# Nanobody mutations against a Rhodobacterales ribosomal subunit interface protein

A lysine jutted from a strand near the target's N-terminus and met a pair of glutamates on the starting nanobody. The target was a ribosomal subunit interface protein from Rhodobacterales. All structures and binding effects described here were computed rather than measured.

Target sequence: MEAKMNIKVTGRNLKIGQCLISYVEHQLAQVSNKYLLKPVTARITFSKEKYEYKCEASLHLSSGLTANCAGTANQIYTCYQQSITRLDKILRRHKRKMKNHHNSREVLDV

Starting nanobody: QVQLVESGGGLVQAGGSLRLSCTASGYTYGITYMAWYRQAPGKERELVAAISRSGEIQYADSVKGRFTISRDNTKNTVSLQMDSLKPEDTAVYYCNALLKEGGGNEYWIFWGQGTQVTVSS

Backbone model:
């Protein structure tokens, strides 16, 4: 099953190319599909300050959860990858809570 | 901000035809291209056809000569005429749009909800 979400990509003090936009969408879809979550929107902001890139990511799920994370690196793809790694951790924790809650209910339904 | 609504899916026998339609609503001024993707159970999503604002068209090799994409710029509607349908064309078909917002380096990627196409033998 594939997660489909509306994605806004913004660049501040840098140009955003089609290759980066495609990479952003692909990686977000993979992370969201991994946990079978229902995302609605994502906002990805890239900025450059002096020598570093910053990537701020916000993912809004249909459940009302909003996951916020960021990454910094001296290369733009690396800062995005860092943000995605952090997003993955947030979504993993959320999925574990849902799974543990379900398993607890099954035990309690004696 | 922008919503994509697909229509035209359904059940059809092999060799038959269907026409999918996708209409973009809301603030659609900056849409730079629209596309159809499809996904069958257990398979990855694949591009089927795309059309840019300037009229440039792409097709997947598997549908060339059988499918035709067209765009009505006055209504922000993209259509996919699907002829000579085969069972392997069975999938959920998704409308996709890329929007560039004016005055900035900002892009939106929008997806429709999908419409089922089923081709029986």
């Amino acid at each position: 099953m594939e997660a489909k979400m509306n994605i806004k990509v913004t660049g501040r003090n840098l140009k955003i190319g089609q290759c980066l936009i495609s990479y952003v969408e692909h990686q977000l879809a993979q992370v969201s599909n991994k946990y079978l979550l229902k995302p609605v929107t994502a906002r990805i902001t890239f900025s450059k300050e002096k020598y570093e890139y910053k990537c701020e990511a916000s993912l809004h799920l249909s459940s009302g959860l909003t996951a916020n994370c960021a990454g910094t690196a001296n290369q733009i793809y690396t800062c995005y990858q860092q943000s995605i790694t952090r997003l993955d951790k947030i979504l993993r924790r959320h999925k574990r809570k849902m799974k543990n809650h379900h398993n607890s209910r099954e035990v309690l339904d004696v | 901000q922008v919503q994509l609504v697909e229509s035209g899916g359904g059940l059809v026998q092999a060799g038959g035809s269907l026409r999918l339609s996708c209409t973009a609503s809301g603030y659609t001024y900056g849409i730079t291209y629209m596309a159809w993707y499809r996904q069958a159970p257990g398979k990855e999503r694949e591009l089927v056809a795309a059309i840019s604002r300037s009229g440039e068209i792409q097709y997947a090799d598997s549908v060339k000569g059988r499918f035709t994409i067209s765009r009505d710029n006055t209504k922000n509607t993209v259509s996919l005429q699907m002829d000579s349908l085969k069972p392997e064309d069975t999938a959920v078909y998704y409308c996709n749009a890329l929007l560039k917002e004016g005055g900035g380096n900002e892009y939106w990627i929008f997806w429709g909800q999908g419409t089922q196409v089923t081709v029986s033998s």

Numbering runs sequentially along each chain, without an antibody scheme. The binder's CDR3 lay along the target strand, with backbone hydrogen bonds to Ile7, Val9 and Gly11, while its Glu101 and Glu106 formed salt bridges with that lysine, target Lys8. In the binder's framework, Arg45 paired with target Glu25, and Tyr94 and Trp111 rested on target Lys4. Each variant was made from the incumbent, the best design up to that point.

## Asn105 to Trp and Tyr107 to Phe

Asn105 to Trp with Tyr107 to Phe on the binder brought predicted binding down. In CDR3, Asn105 had hydrogen-bonded to the backbone of target Gly11 and Leu14, while Tyr107 paired with target Val9 and lay against Ile16 and Ile21. The variant could not be placed reliably, so neither mutation could be singled out.

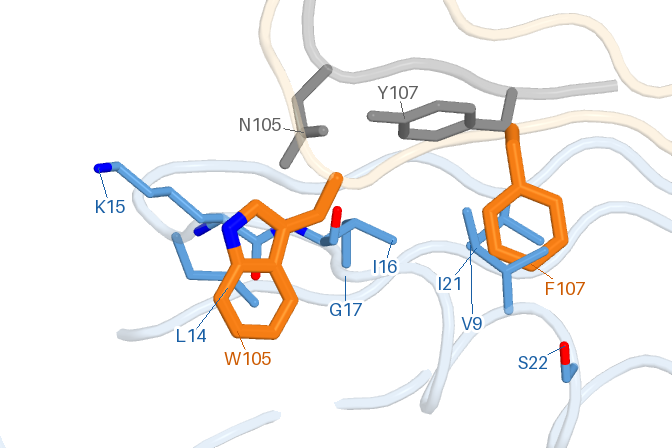
Asn105 to Trp and Tyr107 to Phe overlaid on the earlier pose near target Leu14, Ile16 and Ile21, with old side chains gray, new ones orange and target residues blue. The close-ups each come from a single predicted structure, whose polar contacts are dashed; the discussion ignores those that don't recur across predictions.

## Glu106 to Gln and Tyr107 to Trp

It seemed that Glu106 to Gln with Tyr107 to Trp left predicted affinity lower. Glu106 had lain against target Lys8 and Thr10, and glutamine lacked the charge for its salt bridge. Tryptophan might also have crowded target Ile16 and Ile21, but no dependable pose emerged to show this.

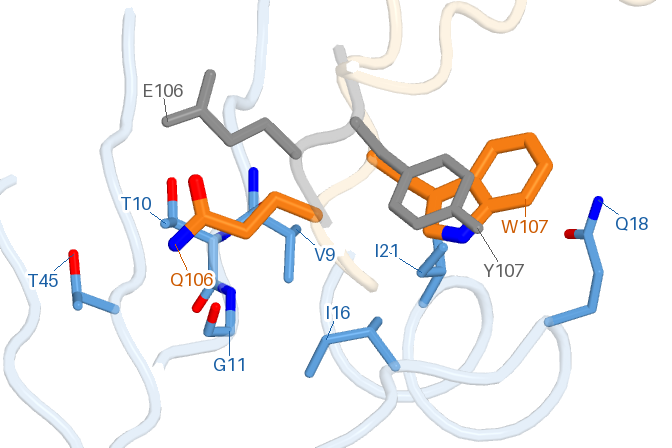
Glu106 to Gln and Tyr107 to Trp overlaid on the earlier pose near target Thr10, Ile16 and Ile21.

## Ile109 to Asn and Phe110 to Asn

With Ile109 and Phe110 both mutated to Asn, the binder's modelled hold was weaker. These CDR3 residues had packed against the target, Ile109 on Ile7, Ile21 and Glu25, and Phe110 on Asn6. The new pose was uncertain, though polar amides were plausibly poor cover for the target's isoleucines.

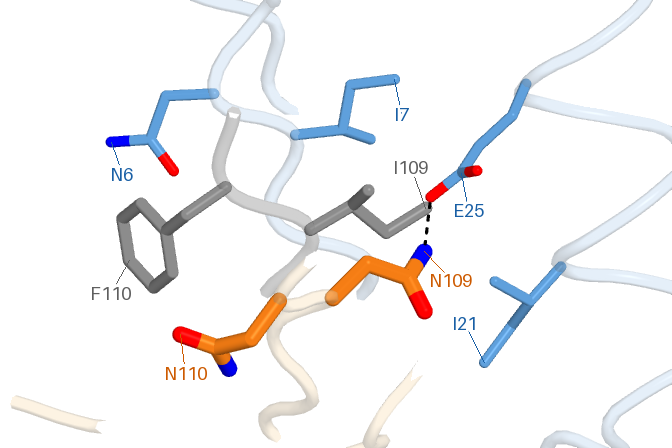
Ile109 to Asn and Phe110 to Asn near target Asn6, Ile7, Ile21 and Glu25.

## Glu106 to Arg and Ile109 to Val

The variant with Glu106 to Arg and Ile109 to Val was a worse predicted binder than the incumbent. Arginine put a positive charge where target Lys8 had found a negative partner, and valine offered target Ile7 and Ile21 one carbon less. Either could have mattered, and the binding mode was unresolved.

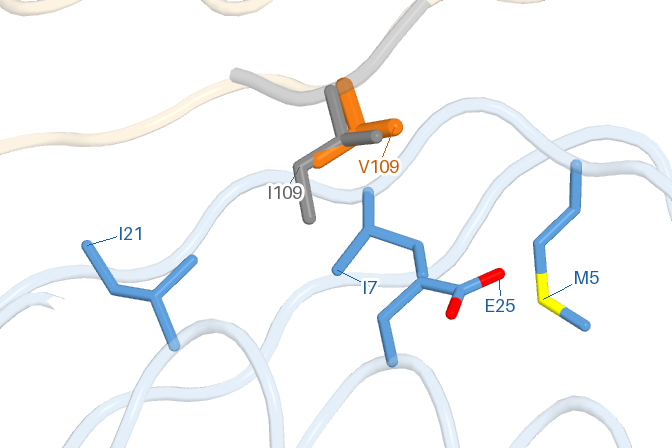
Ile109 to Val overlaid on the earlier pose near target Ile7, Ile21 and Glu25.

## Ile109 to Gly

The Ile109 to Gly variant, set against the incumbent, was predicted to bind more weakly. It had no reliable pose. Glycine removed the side chain that had reached target Ile7, Ile21 and Glu25, and its flexibility may have loosened the backbone pairing with Ile7.

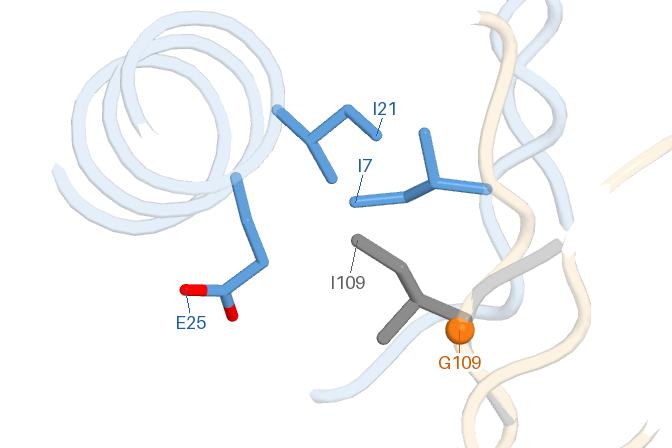
Ile109 to Gly overlaid on the earlier pose near target Ile7, Ile21 and Glu25.

## Ile109 to Thr

In the Ile109 to Thr variant, the computed bond with the target was weaker. Its placement was also uncertain. Threonine kept isoleucine's strand-friendly branching but was smaller and polar, suggesting that target Ile7 and Ile21 needed hydrophobic bulk here.

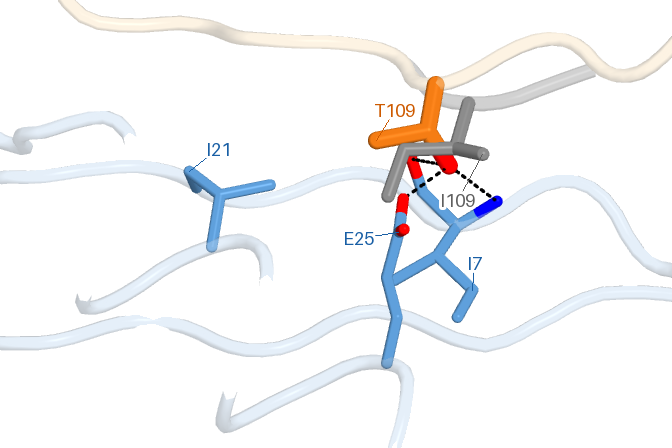
Ile109 to Thr near target Ile7, Ile21 and Glu25.

## Glu106 to Thr and Tyr107 to Phe

Glu106 to Thr with Tyr107 to Phe sent predicted binding down. Threonine could not form the salt bridge to target Lys8, while phenylalanine kept the ring that had faced target Ile16 and Ile21. Without a trustworthy pose, their effects could not be separated.

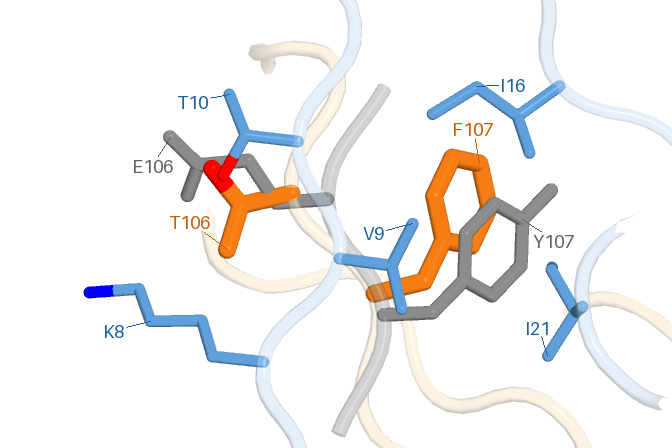
Glu106 to Thr and Tyr107 to Phe near target Lys8, Thr10, Ile16 and Ile21.

## Asn105 to Ser and Tyr107 to Asp

Asn105 to Ser with Tyr107 to Asp appeared to lower modelled affinity. No convincing complex formed. Serine shortened the residue that had bonded to target Leu14, and aspartate replaced a ring with a charge that probably suited target Ile16 and Ile21 poorly. The starting design remained the incumbent.

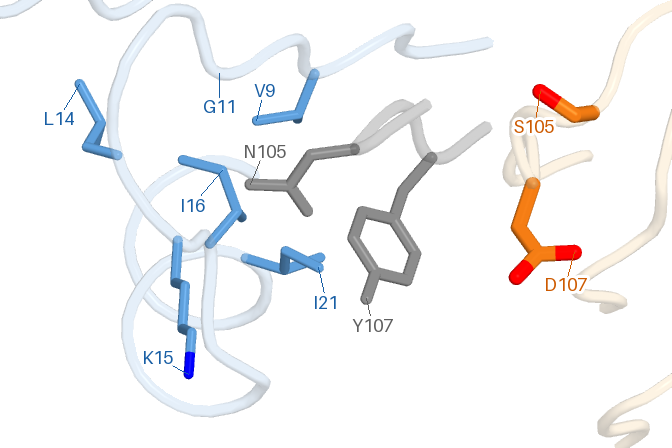
Asn105 to Ser and Tyr107 to Asp overlaid on the earlier pose near target Gly11, Leu14, Ile16 and Ile21.

## Thr32 to Ile and Tyr33 to Arg

With Thr32 to Ile and Tyr33 to Arg, the binder's predicted hold was far stronger. Neither CDR1 position had touched the target consistently, and both now merely grazed its Gln18. However, Leu98 in the binder's CDR3 gained packing on target Gln18 and Ile21, so the pair may have acted indirectly, settling CDR3 against the helix. Both mutations were carried forward.

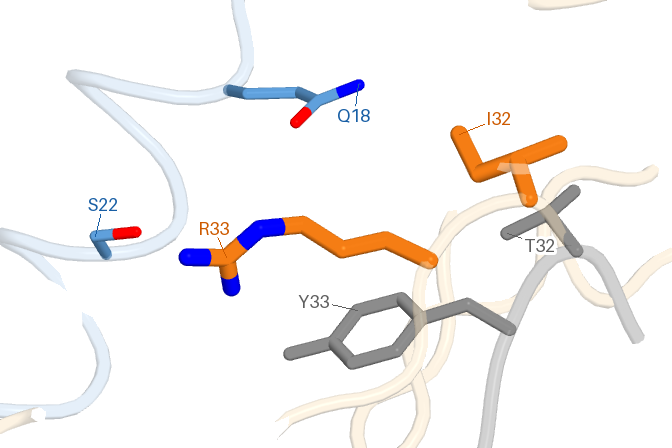
Thr32 to Ile and Tyr33 to Arg near target Gln18 and Ser22.

## Arg33 to Tyr and Tyr107 to Lys

The variant with Arg33 to Tyr and Tyr107 to Lys was a far worse predicted binder than the incumbent. It could not be positioned with confidence. The reversion removed the arginine near target Gln18, while lysine brought a charge to target Ile16 and Ile21, where Tyr107 had packed and by now also hydrogen-bonded to the Ile16 backbone.

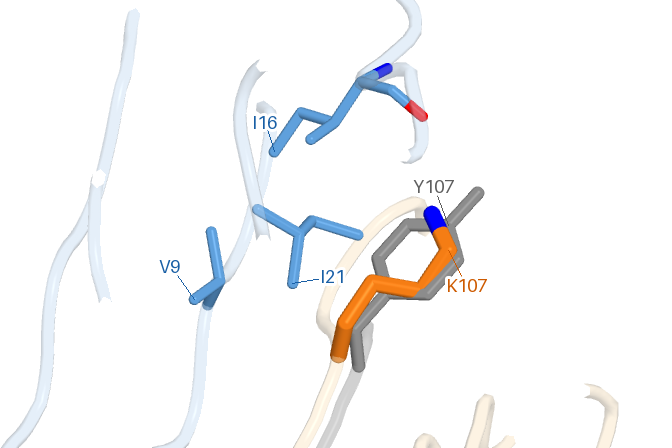
Tyr107 to Lys overlaid on the earlier pose near target Val9, Ile16 and Ile21.

## Asn105 to Leu and Glu106 to Asp

Against the incumbent, Asn105 to Leu with Glu106 to Asp gave a much weaker computed binder. Leu105 kept the backbone bond to target Gly11 and added packing there. Asp106 kept the salt bridge and packing with target Lys8, but traded packing on Thr10 for a hydrogen bond. These modest shifts did not explain so large a loss.

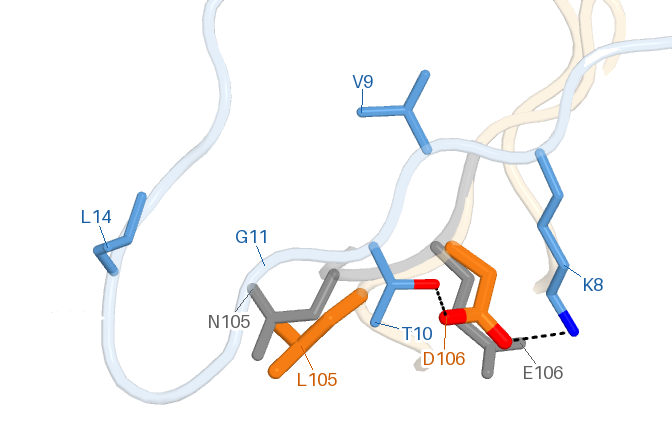
Asn105 to Leu and Glu106 to Asp near target Lys8, Thr10 and Gly11.

## Tyr107 to Phe

In the Tyr107 to Phe variant, the predicted bond with the target was stronger. Phenylalanine lost the hydrogen bond to the backbone of target Ile16 but kept the pairing with Val9 and the packing on Ile16 and Ile21. The hydroxyl was apparently dispensable on this hydrophobic patch, at least with the new CDR1. Phe107 was retained.

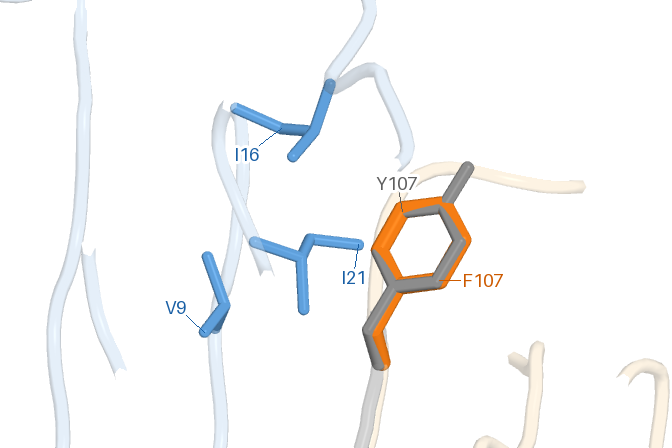
Tyr107 to Phe near target Val9, Ile16 and Ile21.

## Asn105 to Trp

Asn105 to Trp on the binder pushed predicted binding up. The backbone bond to target Gly11 survived, and the indole spread over Gly11, Leu14, Lys15 and Ile16. That coverage probably outweighed the loss of binder Leu98's packing on target Ile21. Binder Glu101 also took over from Glu106 in the salt bridge with target Lys8.

Trp105 joined the incumbent. Together, Trp105 and Phe107 had lowered predicted binding in the starting design, so their benefit seemed to depend on the altered CDR1.

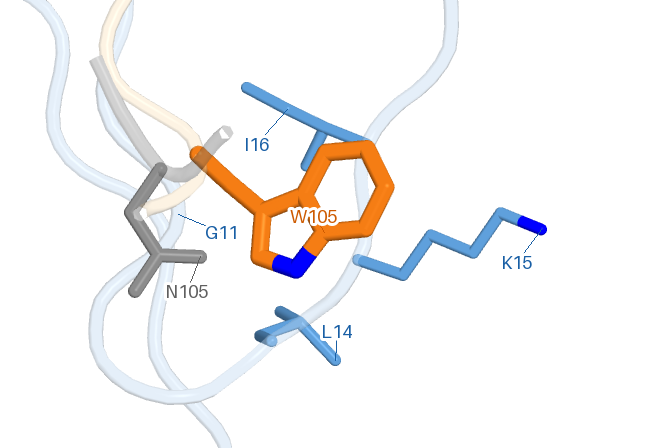
Asn105 to Trp near target Gly11, Leu14, Lys15 and Ile16.

## Leu98 to Asn and Ile109 to Val

Leu98 to Asn with Ile109 to Val appeared to leave computed affinity far lower. Asn98 exchanged packing on target Gln18 for a hydrogen bond. Val109 kept its backbone bond to target Ile7 but lost the packing on Ile7, Ile21 and Glu25. New contacts from binder Arg33 to target Gln18 and binder Gln39 to target Met1 apparently could not repay the lost hydrophobic cover.

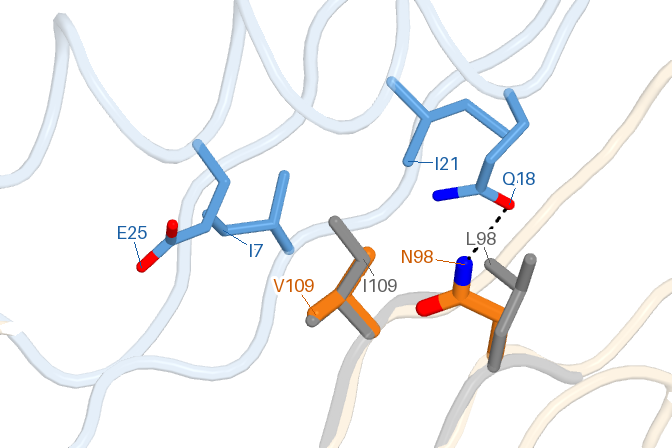
Leu98 to Asn and Ile109 to Val near target Ile7, Gln18, Ile21 and Glu25.

## Glu56 to Ser and Phe110 to Pro

With Glu56 to Ser and Phe110 to Pro, the binder's modelled hold was stronger. Position 56, in CDR2, made no lasting target contact either way, and Pro110 only brushed target Asn6, where phenylalanine had packed.

Elsewhere on the binder, Leu98 regained target Ile21 and Trp111 regained a backbone hydrogen bond to target Asn6. Arg45 lost its salt bridge with target Glu25, Glu106 its packing on target Lys8, and Trp108 its packing on target Arg43. Proline may have stiffened the end of CDR3, but neither mutation was tested alone. Both were kept.

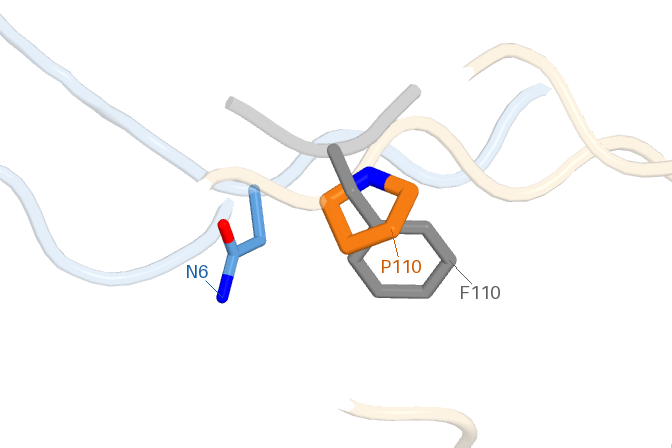
Phe110 to Pro near target Asn6.

## Asn96 to Ser and Phe107 to Ile

The variant with Asn96 to Ser and Phe107 to Ile was a far worse predicted binder than the incumbent. Asn96, in CDR3, had only skimmed target Glu25, whereas Phe107 had covered target Ile16 and Ile21. Hydrophobicity without a ring may have been insufficient, though the pose was unreliable and serine could have contributed.

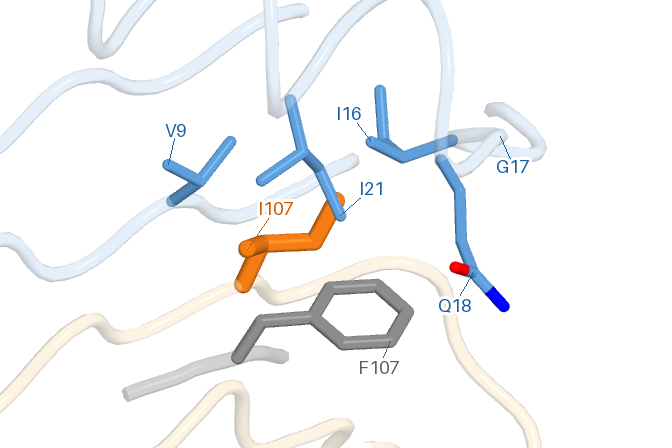
Phe107 to Ile overlaid on the earlier pose near target Val9, Ile16 and Ile21.

## The final design and what the target favored

The best design carried Ile32, Arg33, Ser56, Trp105, Phe107 and Pro110. It had a confidently modelled interface and was predicted to bind far better than the start.

Final nanobody: QVQLVESGGGLVQAGGSLRLSCTASGYTYGIIRMAWYRQAPGKERELVAAISRSGSIQYADSVKGRFTISRDNTKNTVSLQMDSLKPEDTAVYYCNALLKEGGGWEFWIPWGQGTQVTVSS

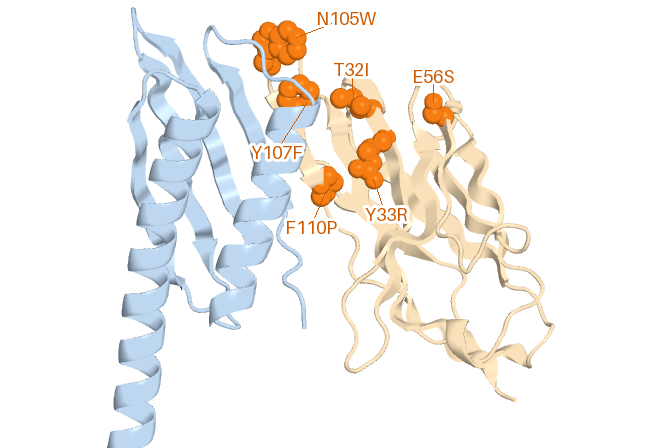
The whole final complex, with the target pale blue, the binder pale orange and side chains that differ from the start as orange spheres.

The predictions favored a CDR3 paired backbone to backbone with target Ile7, Val9 and Gly11, and bearing large hydrophobic side chains. Binder Trp105 covered the target loop around Leu14, Phe107 sat on target Ile16 and Ile21, and Ile109 met target Ile7 and Glu25. Binder Leu98 packed on the target helix at Gln18 and Ile21, a contact that arrived with Ile32 and Arg33 in CDR1.

Around this core, binder Glu101 supplied a negative charge for target Lys8, Trp108 lay along the target strand, Tyr94 and Trp111 held target Lys4, and Arg45 paired with target Glu2.

The predictions argued against smaller or polar residues at binder position 109. Charged or non-aromatic residues at 107 and replacements of Glu106 or Leu98 also fared poorly, although only paired mutations tested them. Overall, the models favored covering the target's isoleucines with well-fitted nonpolar side chains over adding hydrogen bonds.